Designing an antibody Fv against a Streptomyces DUF5133 protein

The target is a DUF5133 domain-containing protein from Streptomyces. Its site combines a helical surface with neighbouring loops, including the amino terminus. All structures and outcomes here are computed predictions, and none has been tested experimentally.

Target sequence: MLHPAEKTLRLLLARYADARAQHETAPTPATREAVEDLAYTLCVTTDTRSLTEALSAADRMLERHVTQRKHGTRRGRAHGATAAV

Starting Fv: VH: EVQLLESGGGLVQPGGSLRLSCAASGFTFSKYTMSWVRQAPGKGLEWVSSIGYNGGSTYYADSVKGRFTISRDNSKNTLYLQMNSLRAEDTAVYYCARIYIDLLYHTHYMDVWGQGTTVTVSS VL: QAVLTQPASLSASPGASASLTCTLRSGISVGRYYIYWYQQKPGSPPQYLLRYKSDSDKQQGSGVPSRFSGSKDASANAGILLISGLQSEDEADYYCMIRRGADAVFGGGTKLTVL

Predicted structure:
Amino acid sequence: MLHPAEKTLRLLLARYADARAQHETAPTPATREAVEDLAYTLCVTTDTRSLTEALSAADRMLERHVTQRKHGTRRGRAHGATAAV
Amino acid sequence: EVQLLESGGGLVQPGGSLRLSCAASGFTFSKYTMSWVRQAPGKGLEWVSSIGYNGGSTYYADSVKGRFTISRDNSKNTLYLQMNSLRAEDTAVYYCARIYIDLLYHTHYMDVWGQGTTVTVSS
Amino acid sequence: QAVLTQPASLSASPGASASLTCTLRSGISVGRYYIYWYQQKPGSPPQYLLRYKSDSDKQQGSGVPSRFSGSKDASANAGILLISGLQSEDEADYYCMIRRGADAVFGGGTKLTVL
């Protein structure tokens, strides 16, 4: 997925934040795995080697979406670009 | 039709090196995460390595970390596995597989497999 | 302790049903995961069959006959592949898989014999 939809990227980041908060509050093997799975999905979505890089790349992708809305650019069809064939 | 064709397998001594290739056709290669999965003789399936759609992310099973390197050339629609410091336990059929990903449902699985190439590591 | 455990072999008669189990290690709840199933016939690569998380969240692979279905047994902490109306061509090895982060974790496989 080269350029995920803004909605998909925001949802994924929200899920990651929620999973991390749950794990920090009540750590279990299940909450750790949830955080690790979402970190992996972020890395795959952004094609990066680490969560730190993935979060930085996600921020840049969101900035591009915001800039495109301000300049009246056409809505891209980013949702599912690498997910389906 | 979607096709994956592995090559580069053979007989090699322990400590040797081998480079596997996987030629992809029938789909837009640069949009897919790809993987290698191996199967030792008479044994089950073992995931080896995966690589993101443009090579930015790479992942390895613990059993091969530091010895194997996955790469891709999107201009040639080709996936590679460089295998160094080979051991007898690396003897297997190596399959190239395409990964289907659905981010909304958090699903990742191998939806298309090649025919495999055989690697034998023996004195 | 293996993450996924499958019986090594199972036999069933043509026309009958076979129930193939994939048991998750204690501490890993089956309810949390998609269970992916693959079929491998001798001399051939594996082929994706289906995935199952719940009755409302499942997917049949392209071209896979409806007599293949997934389910779970929560009390046994296991995923289940049900094959009804067994045919001779269903004789194969069957693997379950779950995804844990970057890792695709496979079971050891079940050899299904159709007598």

Antibody residues carry HC or LC for the heavy or light chain and are numbered sequentially along each; unprefixed residues are the target's. Initially, CDR-H2 lies against the loop from Asp47 to Arg49, CDR-H3 crosses the helices, and the LC faces Glu33 and Asp37. Both chains meet Tyr40. Each mutant is built on the current lead, beginning with this Fv.

Changing HC serine 57 to arginine, HC leucine 104 to arginine and LC arginine 99 to asparagine is predicted to be very harmful to binding. HC Ser57 normally hydrogen-bonds to Asp47, HC Leu104 makes a backbone hydrogen bond with Arg15, and LC Arg99 rests on Tyr40. The mutant cannot be placed reliably, so the cause is unclear, and it is dropped.

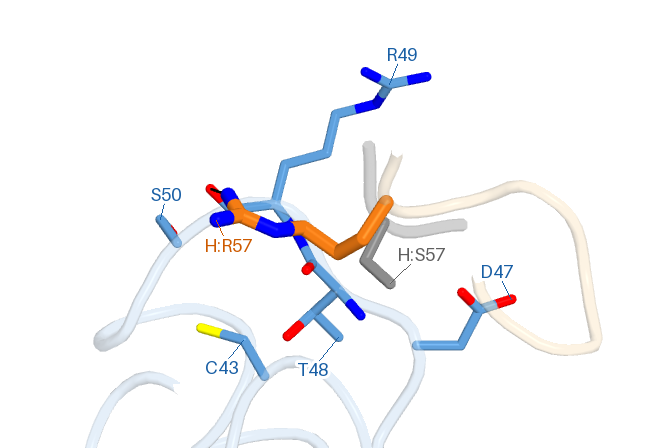
HC serine 57 to arginine near Asp47, Thr48 and Arg49, with the old side chain gray, the new one orange and target residues blue. Here and below, any dashes link polar atoms that lie close in one sampled model; the description keeps to bonds found in a majority of the models.

With HC lysine 31 to leucine, HC tyrosine 59 to tryptophan and LC arginine 100 to lysine, predicted binding holds. The leucine meets Leu2, where lysine only grazed the target, and the tryptophan extends the Tyr40 contact to Val44. LC Lys100 preserves the salt bridge to Glu33. The extra packing brings no net gain, so the current lead stays.

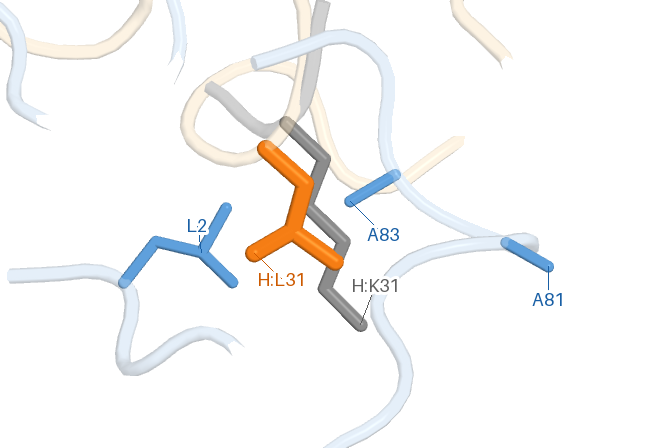
HC lysine 31 to leucine, with Leu2, Ala81 and Ala83.

For HC threonine 33 to aspartate, HC threonine 58 to glutamate and HC tyrosine 100 to arginine, modelled binding strength shrinks sharply. The original residues respectively brush Val44, hydrogen-bond to Arg49 and lie against Ala84. New charges beside nonpolar groups may be costly, but there is no dependable pose to confirm that.

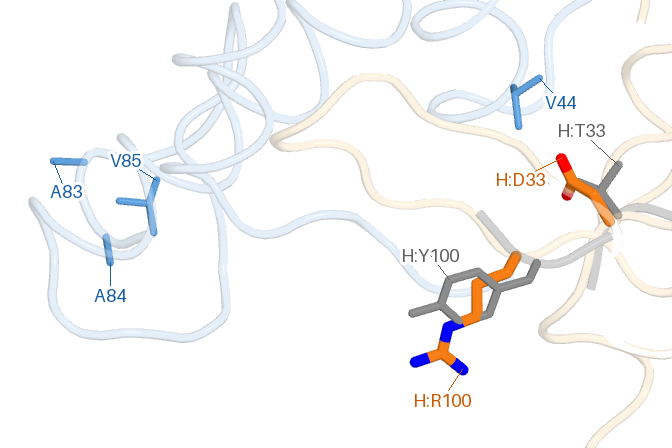
HC tyrosine 100 to arginine and HC threonine 33 to aspartate, with Val44, Ala84 and Val85.

If HC leucine 104 to alanine is tested, it should come out level with the current lead. The backbone hydrogen bond with Arg15 fades to a glancing contact, suggesting that neither it nor the leucine's bulk is essential. Leucine is retained.

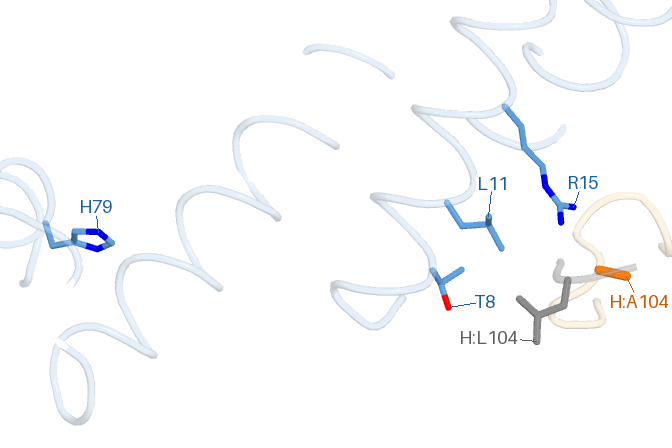
HC leucine 104 to alanine, with Thr8, Leu11 and Arg15.

The mutant combining HC tyrosine 53 to asparagine and HC glycine 55 to histidine is predicted to bind more weakly than the current lead. It removes a ring lying against Met1 and Asp47 and adds bulk near Asp47 and Arg49. Either could disturb the fit, and no trustworthy pose emerges.

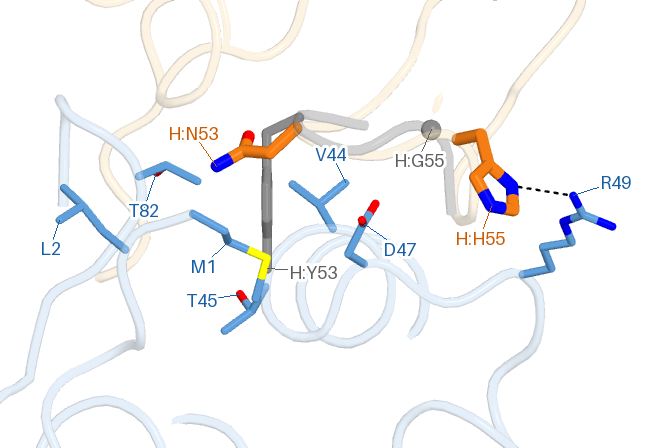
HC tyrosine 53 to asparagine and HC glycine 55 to histidine, with Met1, Asp47 and Arg49.

Together, HC asparagine 54 to arginine and LC arginine 32 to asparagine do not alter predicted affinity. HC Arg54 keeps the backbone hydrogen bond to Asp47 and adds a salt bridge, while LC Asn32 loses the salt bridges to Glu33 and Asp37. Gain and loss may cancel, or both may matter little. Neither substitution is kept.

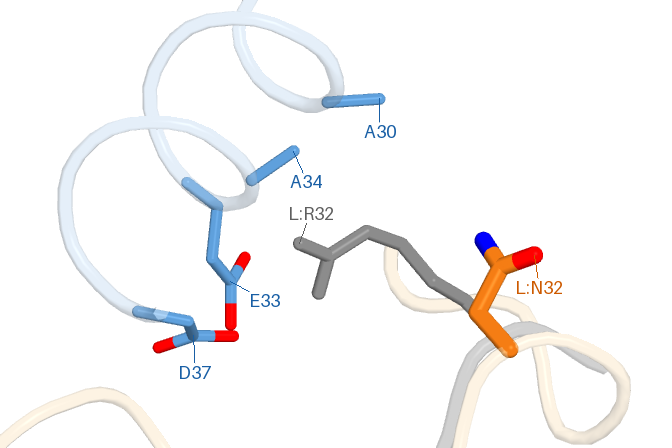
LC arginine 32 to asparagine, with Ala30, Glu33 and Asp37.

For binding, HC asparagine 54 to glycine is predicted to be beneficial. The backbone hydrogen bond to Asp47 remains, so the contacts alone do not explain the gain. Glycine's conformational freedom may let this turn sit with less strain. This mutant becomes the current lead.

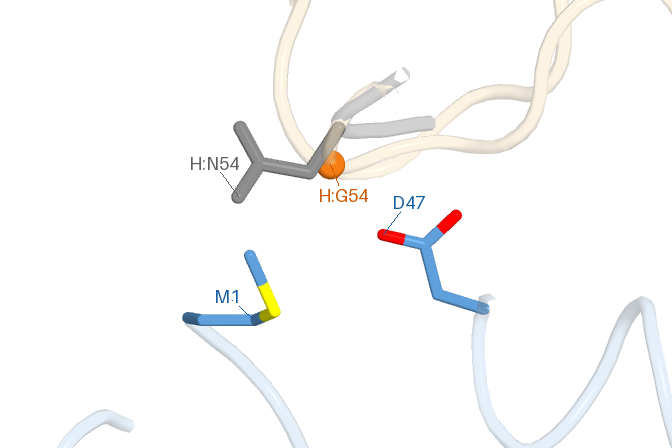
HC asparagine 54 to glycine, with Met1 and Asp47.

With HC glycine 56 to serine and LC glycine 101 to alanine, computed binding improves. HC Ser56 keeps its backbone bond to Asp47, settles against that residue and adds a backbone bond to Arg49, while HC Ser57 gains a hydrogen bond to the Thr48 backbone. LC Ala101 preserves the backbone bond to Asp37. The richer CDR-H2 network is a plausible cause, though the substitutions are not separated. Both enter the current lead.

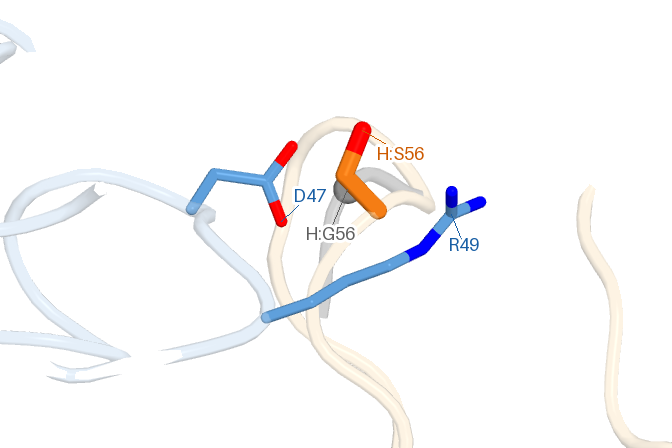
HC glycine 56 to serine, with Asp47 and Arg49.

For HC tyrosine 59 to isoleucine, HC leucine 103 to histidine and HC histidine 108 to tryptophan, predicted binding strength falls steeply. HC Ile59 and HC Trp108 still touch Tyr40, and HC His103 stays against Thr8 and Thr45, even hydrogen-bonding to the latter. The hydrogen bond from HC His108 to Tyr40 disappears, which may account for part of the loss.

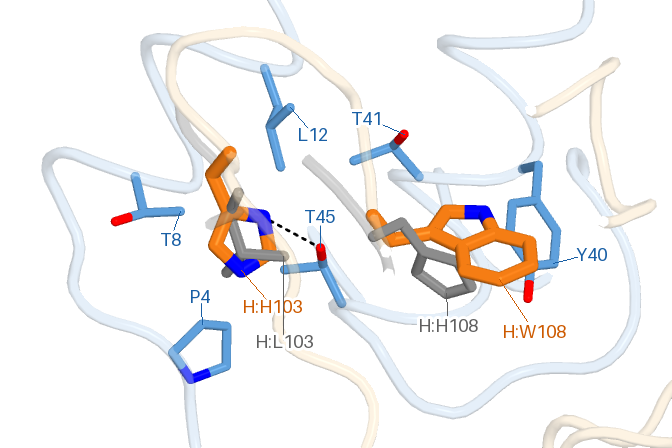
HC leucine 103 to histidine and HC histidine 108 to tryptophan, with Thr8, Tyr40 and Thr45.

Tested alone, HC histidine 108 to phenylalanine should come out behind the current lead. The ring contacts Tyr40 and now Val44 but cannot hydrogen-bond, and HC Tyr53 loses its bond to the Thr45 backbone. Taken with the tryptophan mutant, this suggests that a small polar ring suits the position better than added hydrophobic surface.

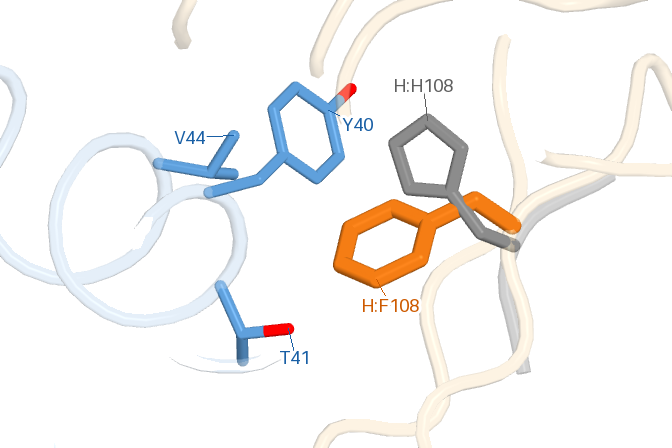
HC histidine 108 to phenylalanine, with Tyr40, Thr41 and Val44.

The HC histidine 106 to asparagine mutant is expected to bind on par with the current lead. It trades contact with Asp37 for a hydrogen bond to Thr41, and HC His108 switches its own bond from Tyr40 to Thr41. The polar network apparently rearranges at little cost, and the substitution is not adopted.

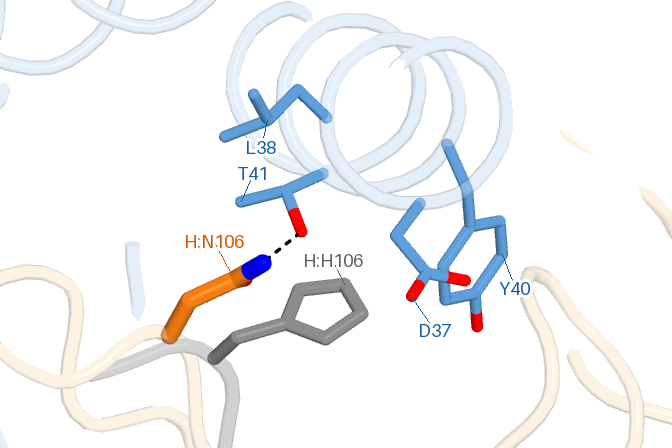
HC histidine 106 to asparagine, with Asp37, Tyr40 and Thr41.

Changing LC alanine 101 to methionine decreases modelled affinity. The backbone bond to Asp37 survives, and the longer side chain now lies across Glu36 and Asp37. Covering carboxylates with a nonpolar group probably costs more in hydration than it returns in packing.

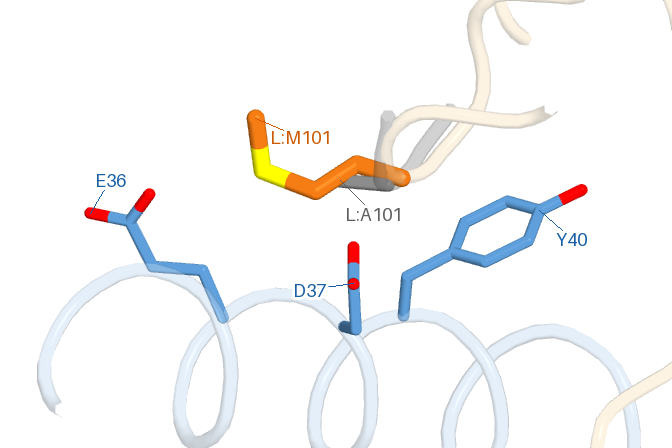
LC alanine 101 to methionine, with Glu36, Asp37 and Tyr40.

For binding, HC serine 56 to arginine is predicted to be inconsequential. Arginine adds a salt bridge to Asp47 but gives up the backbone bond to Arg49, and HC Ser57 exchanges its bond to the Thr48 backbone for one to Asp47. It looks like an even trade, and serine stays.

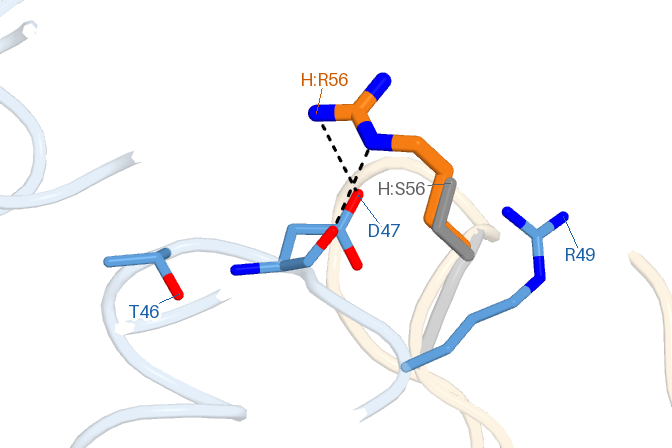
HC serine 56 to arginine, with Thr46, Asp47 and Arg49.

With LC arginine 100 to tyrosine, predicted binding worsens greatly. Tyrosine touches and hydrogen-bonds to Glu33, but the salt bridge is gone, as is the bond from HC His108 to Tyr40. Since lysine was tolerated in an earlier combination, positive charge seems to be what counts here.

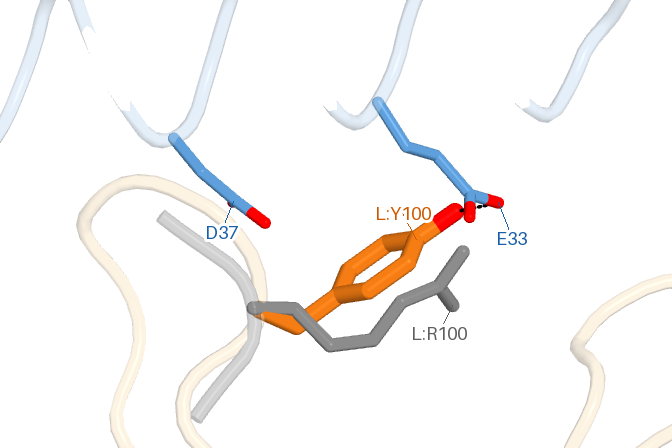
LC arginine 100 to tyrosine, with Glu33 and Asp37.

For HC glycine 52 to glutamate, HC histidine 106 to tyrosine and LC tyrosine 33 to phenylalanine, computed binding strength drops markedly. These put an acid near Asp47, enlarge the ring beside Asp37 and remove the hydroxyl that hydrogen-bonds to Glu33. Each is a possible liability, but the mutant's placement is too uncertain to choose among them.

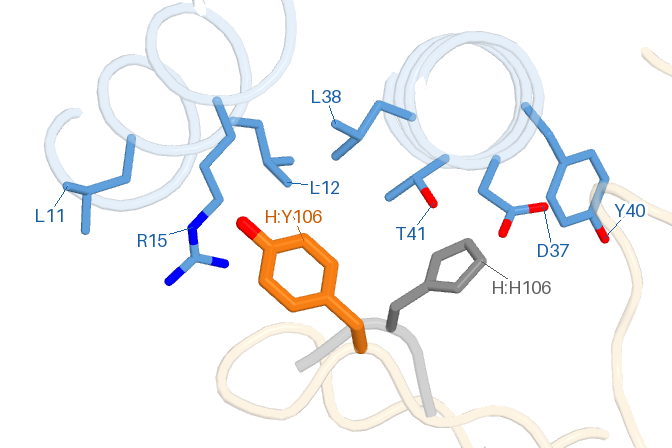
HC histidine 106 to tyrosine, laid onto the earlier pose, with Arg15, Asp37, Leu38 and Thr41.

If HC tyrosine 32 to valine, HC leucine 103 to glutamate and LC aspartate 103 to arginine are tested together, they should come out ahead of the current lead. HC Val32 loses a marginal contact with Ala84, HC Glu103 leaves Thr45 and only skims Thr8, and LC 103 makes no lasting contact before or after. The pose shifts, however, bringing HC Tyr105 against Thr8, Leu12 and Thr41. The benefit is probably indirect and cannot be assigned to one substitution. All three join the current lead.

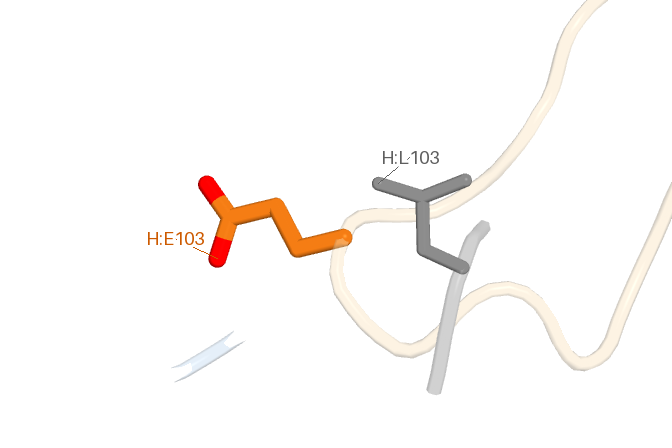
HC leucine 103 to glutamate, with the old binder laid onto the new pose and no target residue near enough to draw.

Combining HC glycine 55 to glutamate, LC arginine 99 to tryptophan and LC alanine 101 to aspartate is predicted to be very harmful to binding. HC Glu55 keeps the backbone bond to Asp47 and LC Trp99 remains at the fringe of Tyr40, but LC Asp101 loses its hold on Asp37. As the pose shifts, HC Tyr53 slides from Asp47 toward Val44 and HC Tyr105 leaves Thr45. Repulsion between the new acids and the target's aspartates is a reasonable guess. The current lead stands.

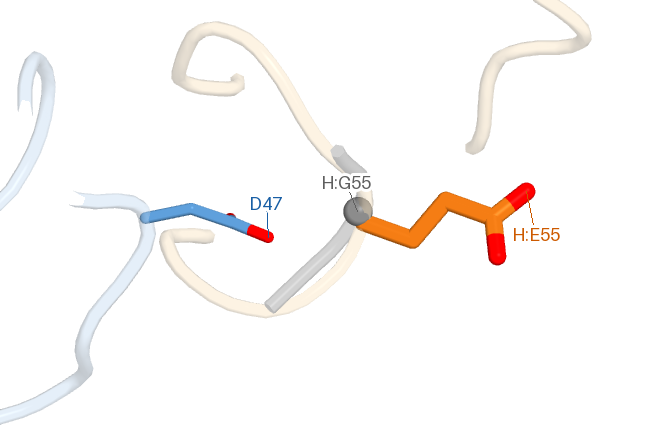
HC glycine 55 to glutamate, with Asp47.

The best design therefore carries HC Val32, HC Gly54, HC Ser56, HC Glu103, LC Ala101 and LC Arg103. It is predicted to bind far better than the starting Fv, with moderate confidence in the modelled interface.

Final Fv: VH: EVQLLESGGGLVQPGGSLRLSCAASGFTFSKVTMSWVRQAPGKGLEWVSSIGYGGSSTYYADSVKGRFTISRDNSKNTLYLQMNSLRAEDTAVYYCARIYIDELYHTHYMDVWGQGTTVTVSS VL: QAVLTQPASLSASPGASASLTCTLRSGISVGRYYIYWYQQKPGSPPQYLLRYKSDSDKQQGSGVPSRFSGSKDASANAGILLISGLQSEDEADYYCMIRRAARAVFGGGTKLTVL

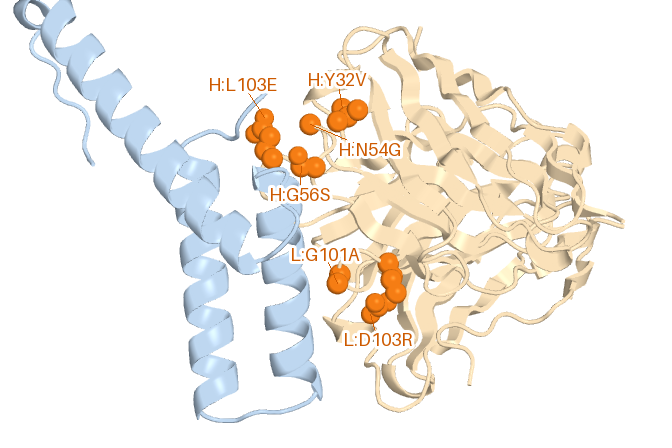
The final complex, with the target pale blue, the binder pale orange and side chains that differ from the start as orange spheres.

Along the Asp47 to Arg49 loop, the predictions favor a CDR-H2 that works largely through backbone hydrogen bonds, with glycines at HC 54 and 55, serines at HC 56 and 57, and the HC Tyr53 ring alongside. Added salt bridges to Asp47 bring no evident net gain. On the helices, the predictions favor HC Tyr105 lying across Thr8, Leu12, Thr41 and Thr45, and a hydrogen-bonding histidine at HC 108 beside Tyr40, supported by an aromatic at HC 59. The acidic patch calls for a positive charge at LC 100 against Glu33 and a small residue at LC 101 against Asp37. The predictions argue against losing that charge, placing larger hydrophobic groups at HC 108 or LC 101 and, less certainly because they occur only in combinations, adding acids beside Asp37 or Asp47.